# A nanobody against an Acidithiobacillales globin, mutant by mutant

A leucine in the N-terminal loop of this Acidithiobacillales globin is the landmark of the site our nanobody covers. It offers a hydrophobic side chain in an otherwise charged stretch, with two arginines just before it and a glutamate just after. Beside the loop lies a helical face that runs from another pair of arginines into small and nonpolar residues.

The target sequence is: MEQVSPPKRRLEPLCEKITLPVIRAVVDDFYNRIQHHPTLAEPFSIVQDWELHKDRLVHYWWTVSGGLPYKDYRYALGDKHAPLGITHSLVDDWLALFHETMLDHMDADMARRWHGMAAGIGESLRLMFAPR

The starting nanobody is: QGQLVESGGGLVQPGGSLRLSCADAGDDDYIIAMAWYRQAPGKERELVARIENDGYTGYADFVKGRFTISRDNAKSTLYLQMNSLKPEDTAMYYCARRSVPRGTLELKDYWGQGTRVTVSA

The predicted pose of the binder on its target:
């Protein structure tokens, strides 16, 4: 158990610079692009309620980037990703499309920083689910 | 797990140099960024320098060429080389890390206890 009580300030809360409306715009746009994407559309075809799914992801990225939670829902990515058949190639495509989408909504510095967080999540997804 | 331990602080005269080290025991995590922050008594904590996973570095305006952030991945150690120190650099210096712990899909921030730097004539 850690004995140290670190300062409460979060490391660079990117959410304050991006803002919640822009996070929503990116998530909305990204998941619309996914539905028509040559390799990503098929794994995501199991999503039954896109508006609910997108709303949950907006909250997820808001909190990951340092925002205070405003929903009781916590995104449980582990169980939801097993049915998708995640491969290294799919994670690569996901990260690339996400970055392209971010660049249409914010400057390159902010997009790089958010994409870096997404890449970290992607590395964990590879570890948990992608074939070895 | 995820423990950061700073060292290298001390008392130094204006114009002097110090090198801060931060030993990072969190080898299992995917590291997104590391940073040095500082806090003088009665002031808000402020970013000093940042290094991202891809090596991109950023510095606060007040640093302007005097400090250099670096990371030795083989030793899991973050450094801050501080040159041309001024009395206004007197503060507690904290190491910080943002990472994704293995087997999770969450970002987690870790902070050290800090190391004191005093710049005094």
């Amino acid at each position: 158990m850690e004995q140290v009580s670190p300062p409460k300030r979060r490391l660079e809360p990117l959410c304050e610079k991006i803002t919640l409306p822009v996070i929503r715009a990116v998530v909305d746009d990204f998941y619309n692009r996914i539905q028509h994407h040559p390799t990503l559309a098929e794994p995501f075809s199991i999503v039954q309620d896109w508006e609910l799914h997108k709303d949950r992801l907006v909250h997820y990225w808001w909190t990951v980037s340092g925002g205070l939670p405003y929903k009781d829902y916590r995104y449980a990515l582990g169980d939801k990703h097993a049915p998708l058949g995640i491969t290294h190639s799919l994670v690569d495509d996901w990260l690339a499309l996400f970055h392209e989408t971010m660049l249409d909504h914010m400057d390159a510095d902010m997009a790089r920083r958010w994409h870096g967080m997404a890449a970290g999540i992607g590395e964990s997804l590879r570890l948990m689910f992608a074939p070895r | 797990q995820g423990q950061l331990v700073e060292s290298g602080g001390g008392l130094v005269q204006p114009g002097g140099s110090l090198r801060l080290s931060c030993a990072d025991a969190g080898d299992d995590d995917y590291i997104i960024a590391m940073a040095w922050y500082r806090q003088a008594p009665g002031k808000e904590r402020e970013l000093v320098a940042r290094i991202e996973n891809d090596g991109y570095t950023g510095y606060a305006d007040f640093v302007k060429g005097r400090f250099t952030i670096s990371r030795d991945n083989a030793k899991s150690t973050l450094y801050l080389q501080m040159n041309s120190l001024k009395p206004e650099d007197t503060a507690m210096y904290y190491c910080a890390r943002r990472s994704v712990p293995r087997g999770t899909l969450e970002l987690k921030d870790y902070w050290g206890q800090g190391t004191r730097v005093t710049v005094s004539a």

Every structure and every effect on binding here is a computed estimate, plausible but never measured. Residues are numbered sequentially along each chain, without an antibody numbering scheme.

In the starting model, the nanobody's Tyr37, Arg98, Asp109 and Trp111 gather around that leucine, target Leu11, while the middle of CDR3 lies across the helices. Each mutant is made from the working design, meaning the best one so far, and is compared with it.

## 1. Y30N and D109W

With Y30N and D109W, the modelled interaction gets much weaker. Tyr30 in CDR1 normally rests on target Gly120 and Glu123. Asp109 in CDR3 forms a salt bridge with target Arg10 and a hydrogen bond to the Leu11 backbone. The mutant cannot be placed reliably, so there are no new contacts to read. Losing the aromatic ring, trading the carboxylate for a bulky indole, or both could be responsible.

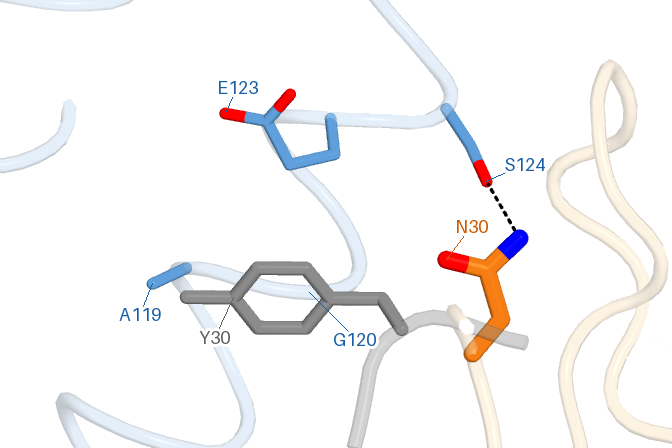
The Y30N mutation with target Ala119, Gly120, Glu123 and Ser124; in close-ups the old side chain is gray, the new one orange and target residues blue. These views use one predicted model apiece and draw its polar contacts as dashes; the text goes by what most predictions agree on, which may be fewer bonds.

## 2. V100T and T104M

V100T and T104M, both in CDR3, are predicted to impair binding. Val100 lies against target Gly120 and Ile121, whereas threonine keeps only the glycine contact. Met104 retains the hydrogen bond to target Ser124, as expected for one made through the binder's main chain. A hydroxyl may suit the nonpolar patch poorly, but the two mutations are not separated.

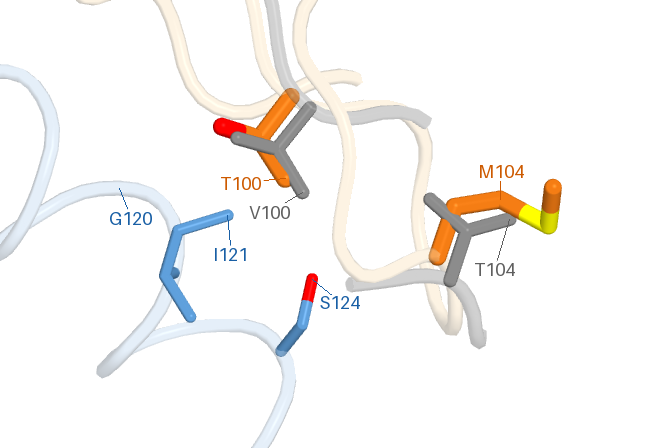
V100T and T104M with target Gly120, Ile121 and Ser124.

## 3. R97Y and L107R

The CDR3 mutant carrying R97Y and L107R underperforms badly in silico. Arg97 only grazes target Leu11, while Leu107 sits against target Val64 and Met117. No dependable pose emerges for the mutant. Pushing a charge against that hydrophobic pair is a plausible cost, though the tyrosine may contribute too.

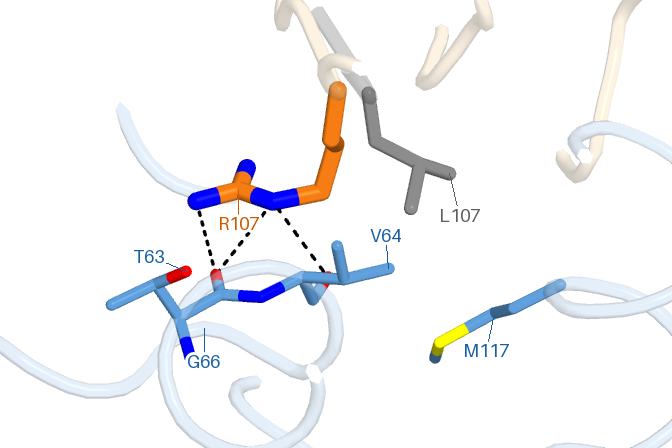
L107R with target Thr63, Val64, Gly66 and Met117.

## 4. G103N

G103N leaves predicted binding about where it was. This CDR3 glycine skims target Ser124, Leu127 and Met128, and asparagine likewise only brushes Ser124 and Met128. Nearby, the binder's Leu105 loses its packing against those two residues at no evident cost. The added amide seems to find nothing useful to do, and glycine stays.

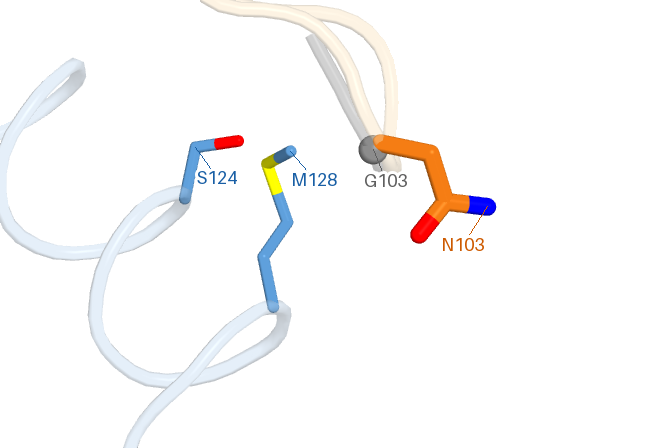
G103N with target Ser124 and Met128.

## 5. A33W and R50N

Together, A33W and R50N make little difference in silico. The pose changes, however. Ala33 in CDR1 scarcely reaches target Leu11, and the tryptophan lies against Arg10 instead. In CDR2, Arg50 gives up its salt bridge to target Glu12 but also escapes the like charge of Arg113, leaving an asparagine that just brushes Leu11. Gains and losses may cancel in this different arrangement, and neither mutation is kept.

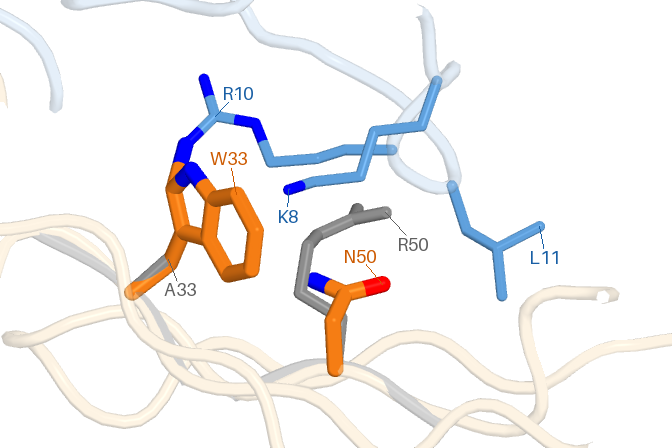
R50N and A33W with target Lys8, Arg10 and Leu11, the old binder superposed on the new pose.

## 6. A33L

A33L is predicted to improve binding. Where alanine hardly reaches target Leu11, leucine packs against it. The longer aliphatic side chain probably fills spare room and buries more hydrophobic surface, without the change of pose seen in the tryptophan-containing mutant. The gain comes even though the binder's Leu105 loses contact with target Ser124 and Met128. A33L enters the working design.

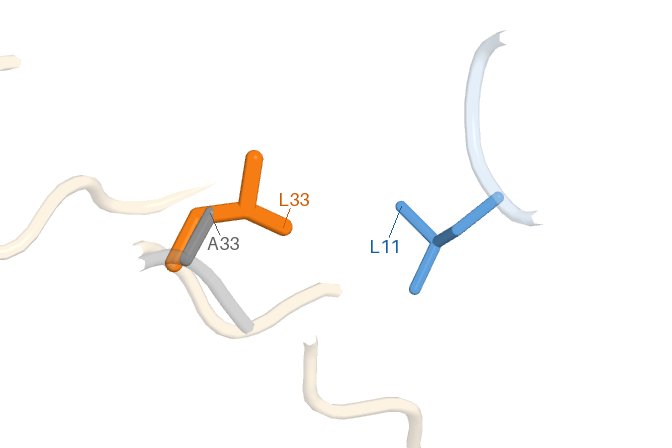
A33L with target Leu11.

## 7. Y30F

With Y30F, the modelled interaction is essentially unchanged. Without its hydroxyl, this CDR1 ring exchanges target Gly120 for Ser124 and Leu127 while staying on Glu123, and the binder's Arg102 picks up Leu127. Either aromatic ring seems able to lie along this helix. The working design keeps tyrosine.

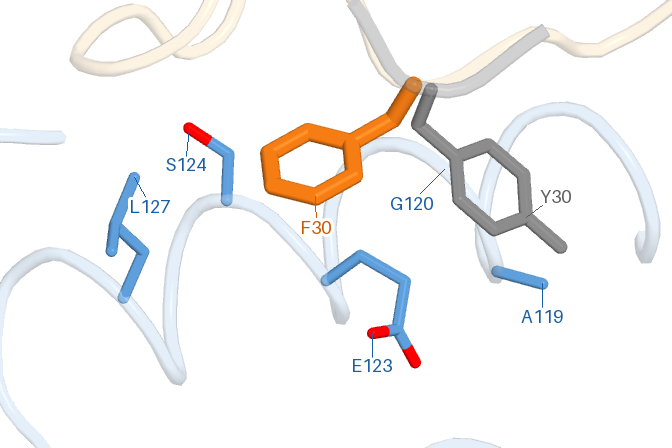
Y30F with target Ala119, Gly120, Glu123, Ser124 and Leu127.

## 8. A35I

A35I is predicted to diminish binding. In CDR1, isoleucine turns a glancing contact with target Leu11 into real packing, but the binder's Arg98 loses a hydrogen bond that it makes to the target's Glu12 backbone in the working design. With Leu33 already present, a branched side chain here may crowd the target loop. More contact with Leu11 is not automatically a benefit, and alanine stays.

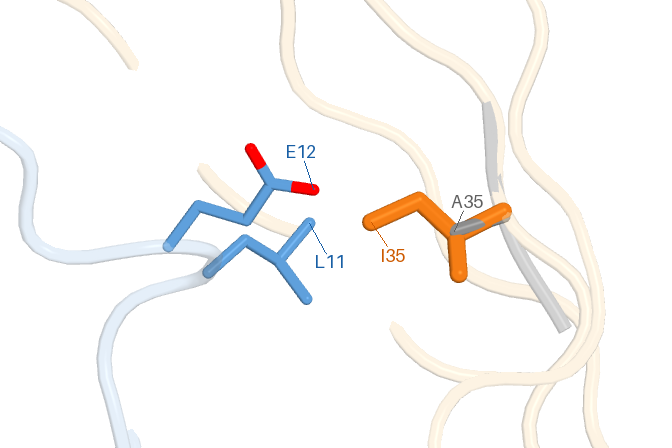
A35I with target Leu11 and Glu12.

## 9. R50Y and Y56Q

The CDR2 pair R50Y and Y56Q underperforms in silico. Tyr50 replaces the salt bridge to target Glu12 with a hydrogen bond to Arg113, and removes a positive charge from beside the target's arginines. Gln56 still touches target Arg112, but has no ring to lay against it. Elsewhere, the binder's Arg98 loses its bond to the Glu12 backbone and Leu105 leaves target Ile121. These losses apparently outweigh the relief of repulsion, though neither mutation can be singled out.

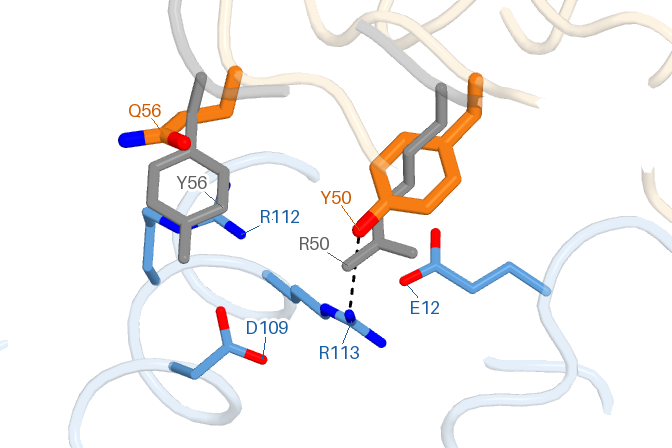
R50Y and Y56Q with the target's Glu12, Asp109, Arg112 and Arg113.

## 10. R97Y and D109E

When R97Y is combined with D109E, the modelled interaction gets weaker. Position 97 remains at the fringe of target Leu11. Glu109 keeps the aspartate's packing on Leu11 and its hydrogen bond to that backbone, and also leans on target Arg10, but the pose shifts. The local contacts do not explain the decline; accommodating the longer acid or the new ring may disturb the base of CDR3.

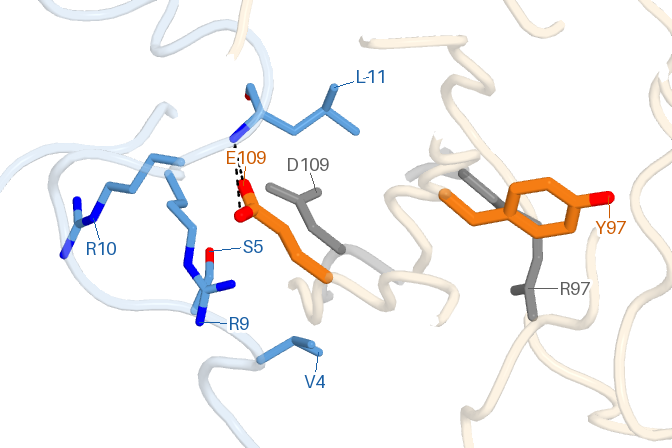
D109E and R97Y with target Val4, Ser5, Arg9, Arg10 and Leu11.

## 11. Y56R

Y56R has no appreciable effect on predicted binding. The new CDR2 arginine lies against target Arg112 as the tyrosine does, now with like charges close together. Flat guanidinium groups can stack despite their charge, which may be why the exchange is tolerated here. Tyr56 is retained.

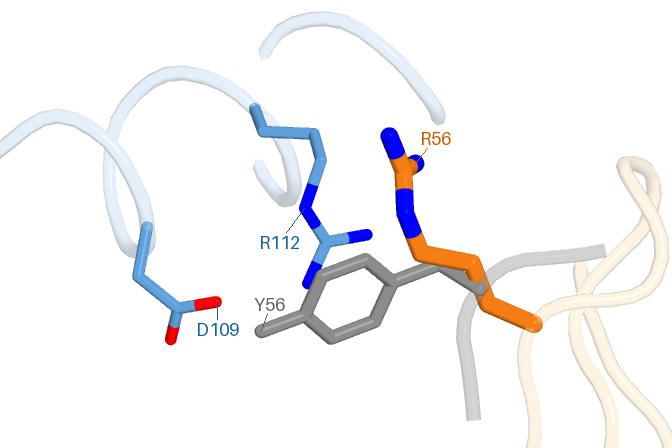
Y56R with the target's Asp109 and Arg112.

## 12. E52W

E52W is predicted to impair binding severely. In the working design, Glu52 of CDR2 forms a salt bridge with target Arg112, and with tryptophan there the nanobody finds no convincing placement. As a single mutation, this pins the effect on position 52. The acid probably offsets the positive charge where target Arg112 and Arg113 approach the binder's Arg50, although the indole's bulk could also hurt.

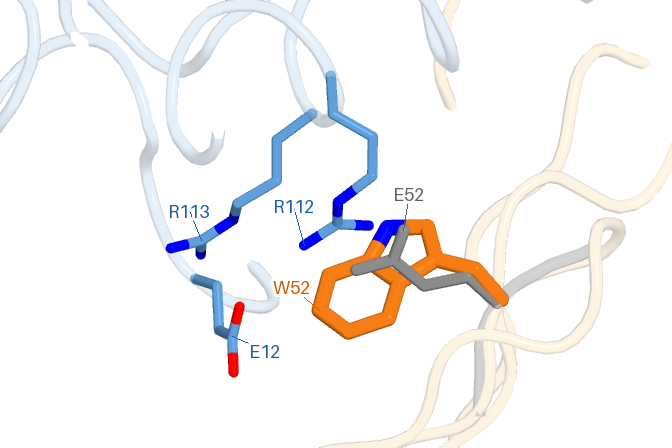
E52W with target Glu12, Arg112 and Arg113, the mutant superposed on the earlier design's pose.

## 13. Y56G and V100I

With Y56G and V100I, the modelled interaction becomes far weaker. Gly56 has no side chain to rest on target Arg112 and may also loosen CDR2. Ile100 keeps valine's contacts with target Gly120 and Ile121, but the binder's Leu107 comes off target Met117, perhaps because the extra methyl nudges CDR3. A new salt bridge from Glu52 to target Arg113 does not rescue the mutant. Either mutation, or both, could carry the cost.

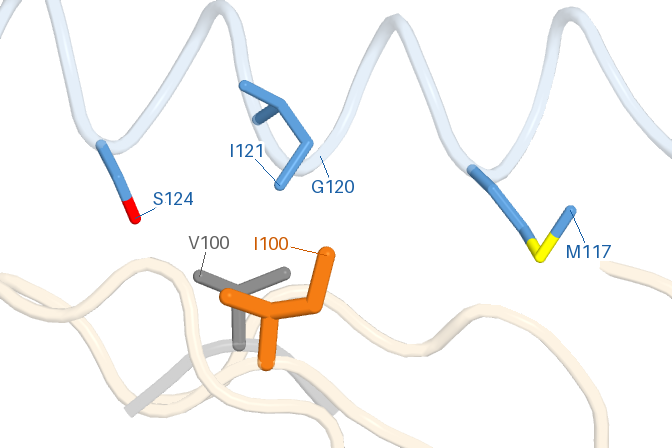
V100I with target Met117, Gly120, Ile121 and Ser124.

## 14. A96L and D109W

A96L with D109W underperforms by a wide margin in silico. Both original CDR3 residues sit against target Leu11, and Asp109 also hydrogen-bonds to its backbone. The mutant yields no trustworthy pose, but enlarging both side chains plausibly overfills the space around the leucine. Both mutants containing D109W so far fare badly, which casts suspicion on it without isolating it.

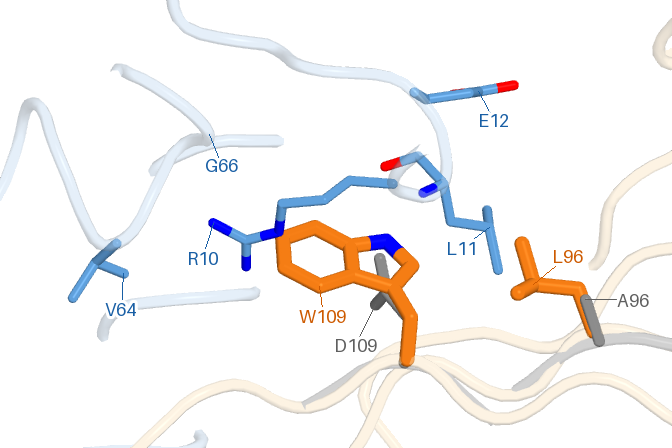
D109W and A96L with target Arg10, Leu11, Glu12, Val64 and Gly66, the mutant superposed on the earlier design's pose.

## 15. N53R and R98Q

N53R and R98Q together are predicted to boost binding. Position 53 in CDR2 makes no consistent target contact before or after. In CDR3, Gln98 keeps the hydrogen bond to the target's Leu11 backbone, while giving up arginine's packing on Leu11 and its bond to the Glu12 backbone. The binder's Tyr30 gains contact with target Ala119.

These contacts do not readily explain the gain. Removing a positive charge near the arginine-rich target loop may help, but an indirect effect of Arg53 cannot be excluded. Both mutations join A33L in the working design.

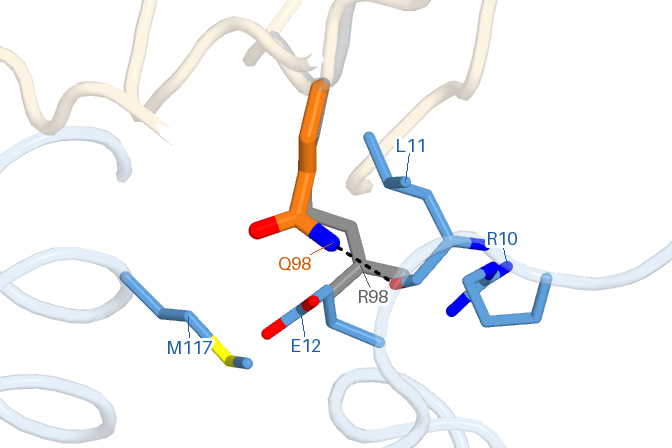
R98Q with target Arg10, Leu11, Glu12 and Met117.

## 16. L105G

L105G performs on a par with the working design in silico. Leu105 in CDR3 nestles against target Tyr60, Ile121 and Leu125. Glycine loses all that packing but keeps the main-chain hydrogen bond to Tyr60, and the backbone of the binder's Gly103 gains one to target Ser124. That new bond may compensate for the missing side chain. Leucine is kept.

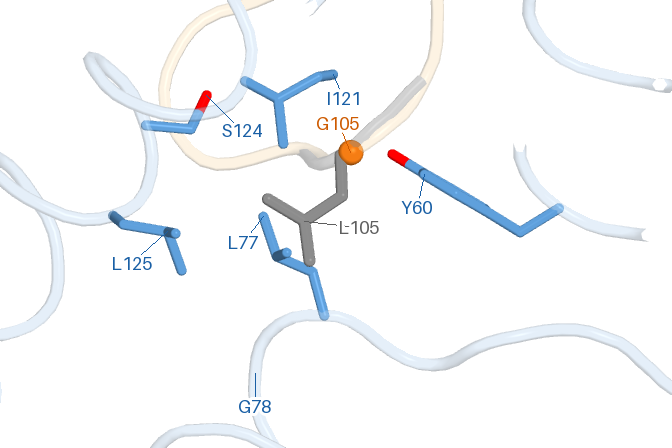
L105G with target Tyr60, Leu77, Gly78, Ile121, Ser124 and Leu125.

## 17. Y56R and G103S

Pairing Y56R with G103S is predicted to diminish binding sharply. Arg56 again lies against the like-charged target Arg112, Ser103 only skims target Met128, and the binder's Leu105 gains packing on Met128. Nothing here accounts for so large a drop, especially as Y56R and G103N were each neutral earlier. Arg56 may be less welcome now that Arg53 adds positive charge to CDR2, or serine may alter the CDR3 turn. Neither mutation is carried forward.

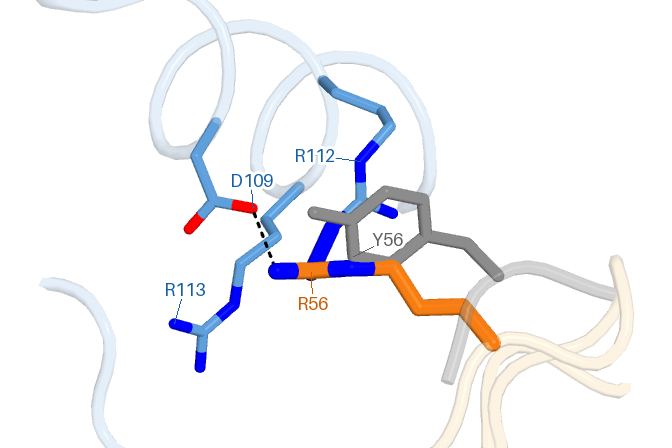
Y56R with the target's Asp109, Arg112 and Arg113.

## What this target wants from a binder

The best design of the series carries A33L, N53R and R98Q. It far outperforms the start in silico, and its interface is predicted with confidence.

Its sequence is: QGQLVESGGGLVQPGGSLRLSCADAGDDDYIILMAWYRQAPGKERELVARIERDGYTGYADFVKGRFTISRDNAKSTLYLQMNSLKPEDTAMYYCARQSVPRGTLELKDYWGQGTRVTVSA

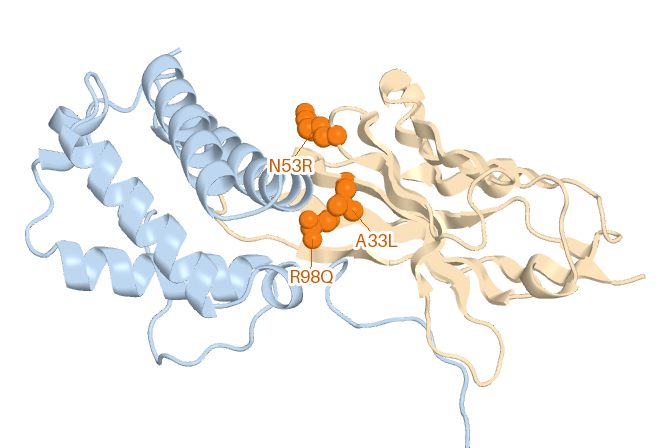
The whole final complex, with the target pale blue, the binder pale orange and the side chains that differ from the start as orange spheres.

The predictions favor a snug enclosure for target Leu11: leucine at binder position 33, the framework aromatics Tyr37 and Trp111, and small residues at 35 and probably 96. Polar side chains hold the same loop, with Gln98 and Asp109 bonding to the Leu11 backbone and Asp109 pairing with target Arg10.

In CDR2, they favor glutamate at 52 opposite target Arg112. The evidence for Arg50 against target Glu12, and for a large side chain such as tyrosine at 56, is softer because the losses come from paired mutations. The same caution applies on the helices, where nonpolar Val100 covers target Gly120 and Ile121, and Leu107 covers Val64 and Met117. Binder position 30 accepts tyrosine or phenylalanine, and 105 can shed its side chain while keeping its backbone bond.

The models argue most directly against replacing the acid at 52 with a bulky aromatic or putting isoleucine beside Leu11 at 35. Less directly, they advise against bulk at 96 and 109, a charge at 107, glycine at 56, and piling further arginines into CDR2 opposite an already positive surface.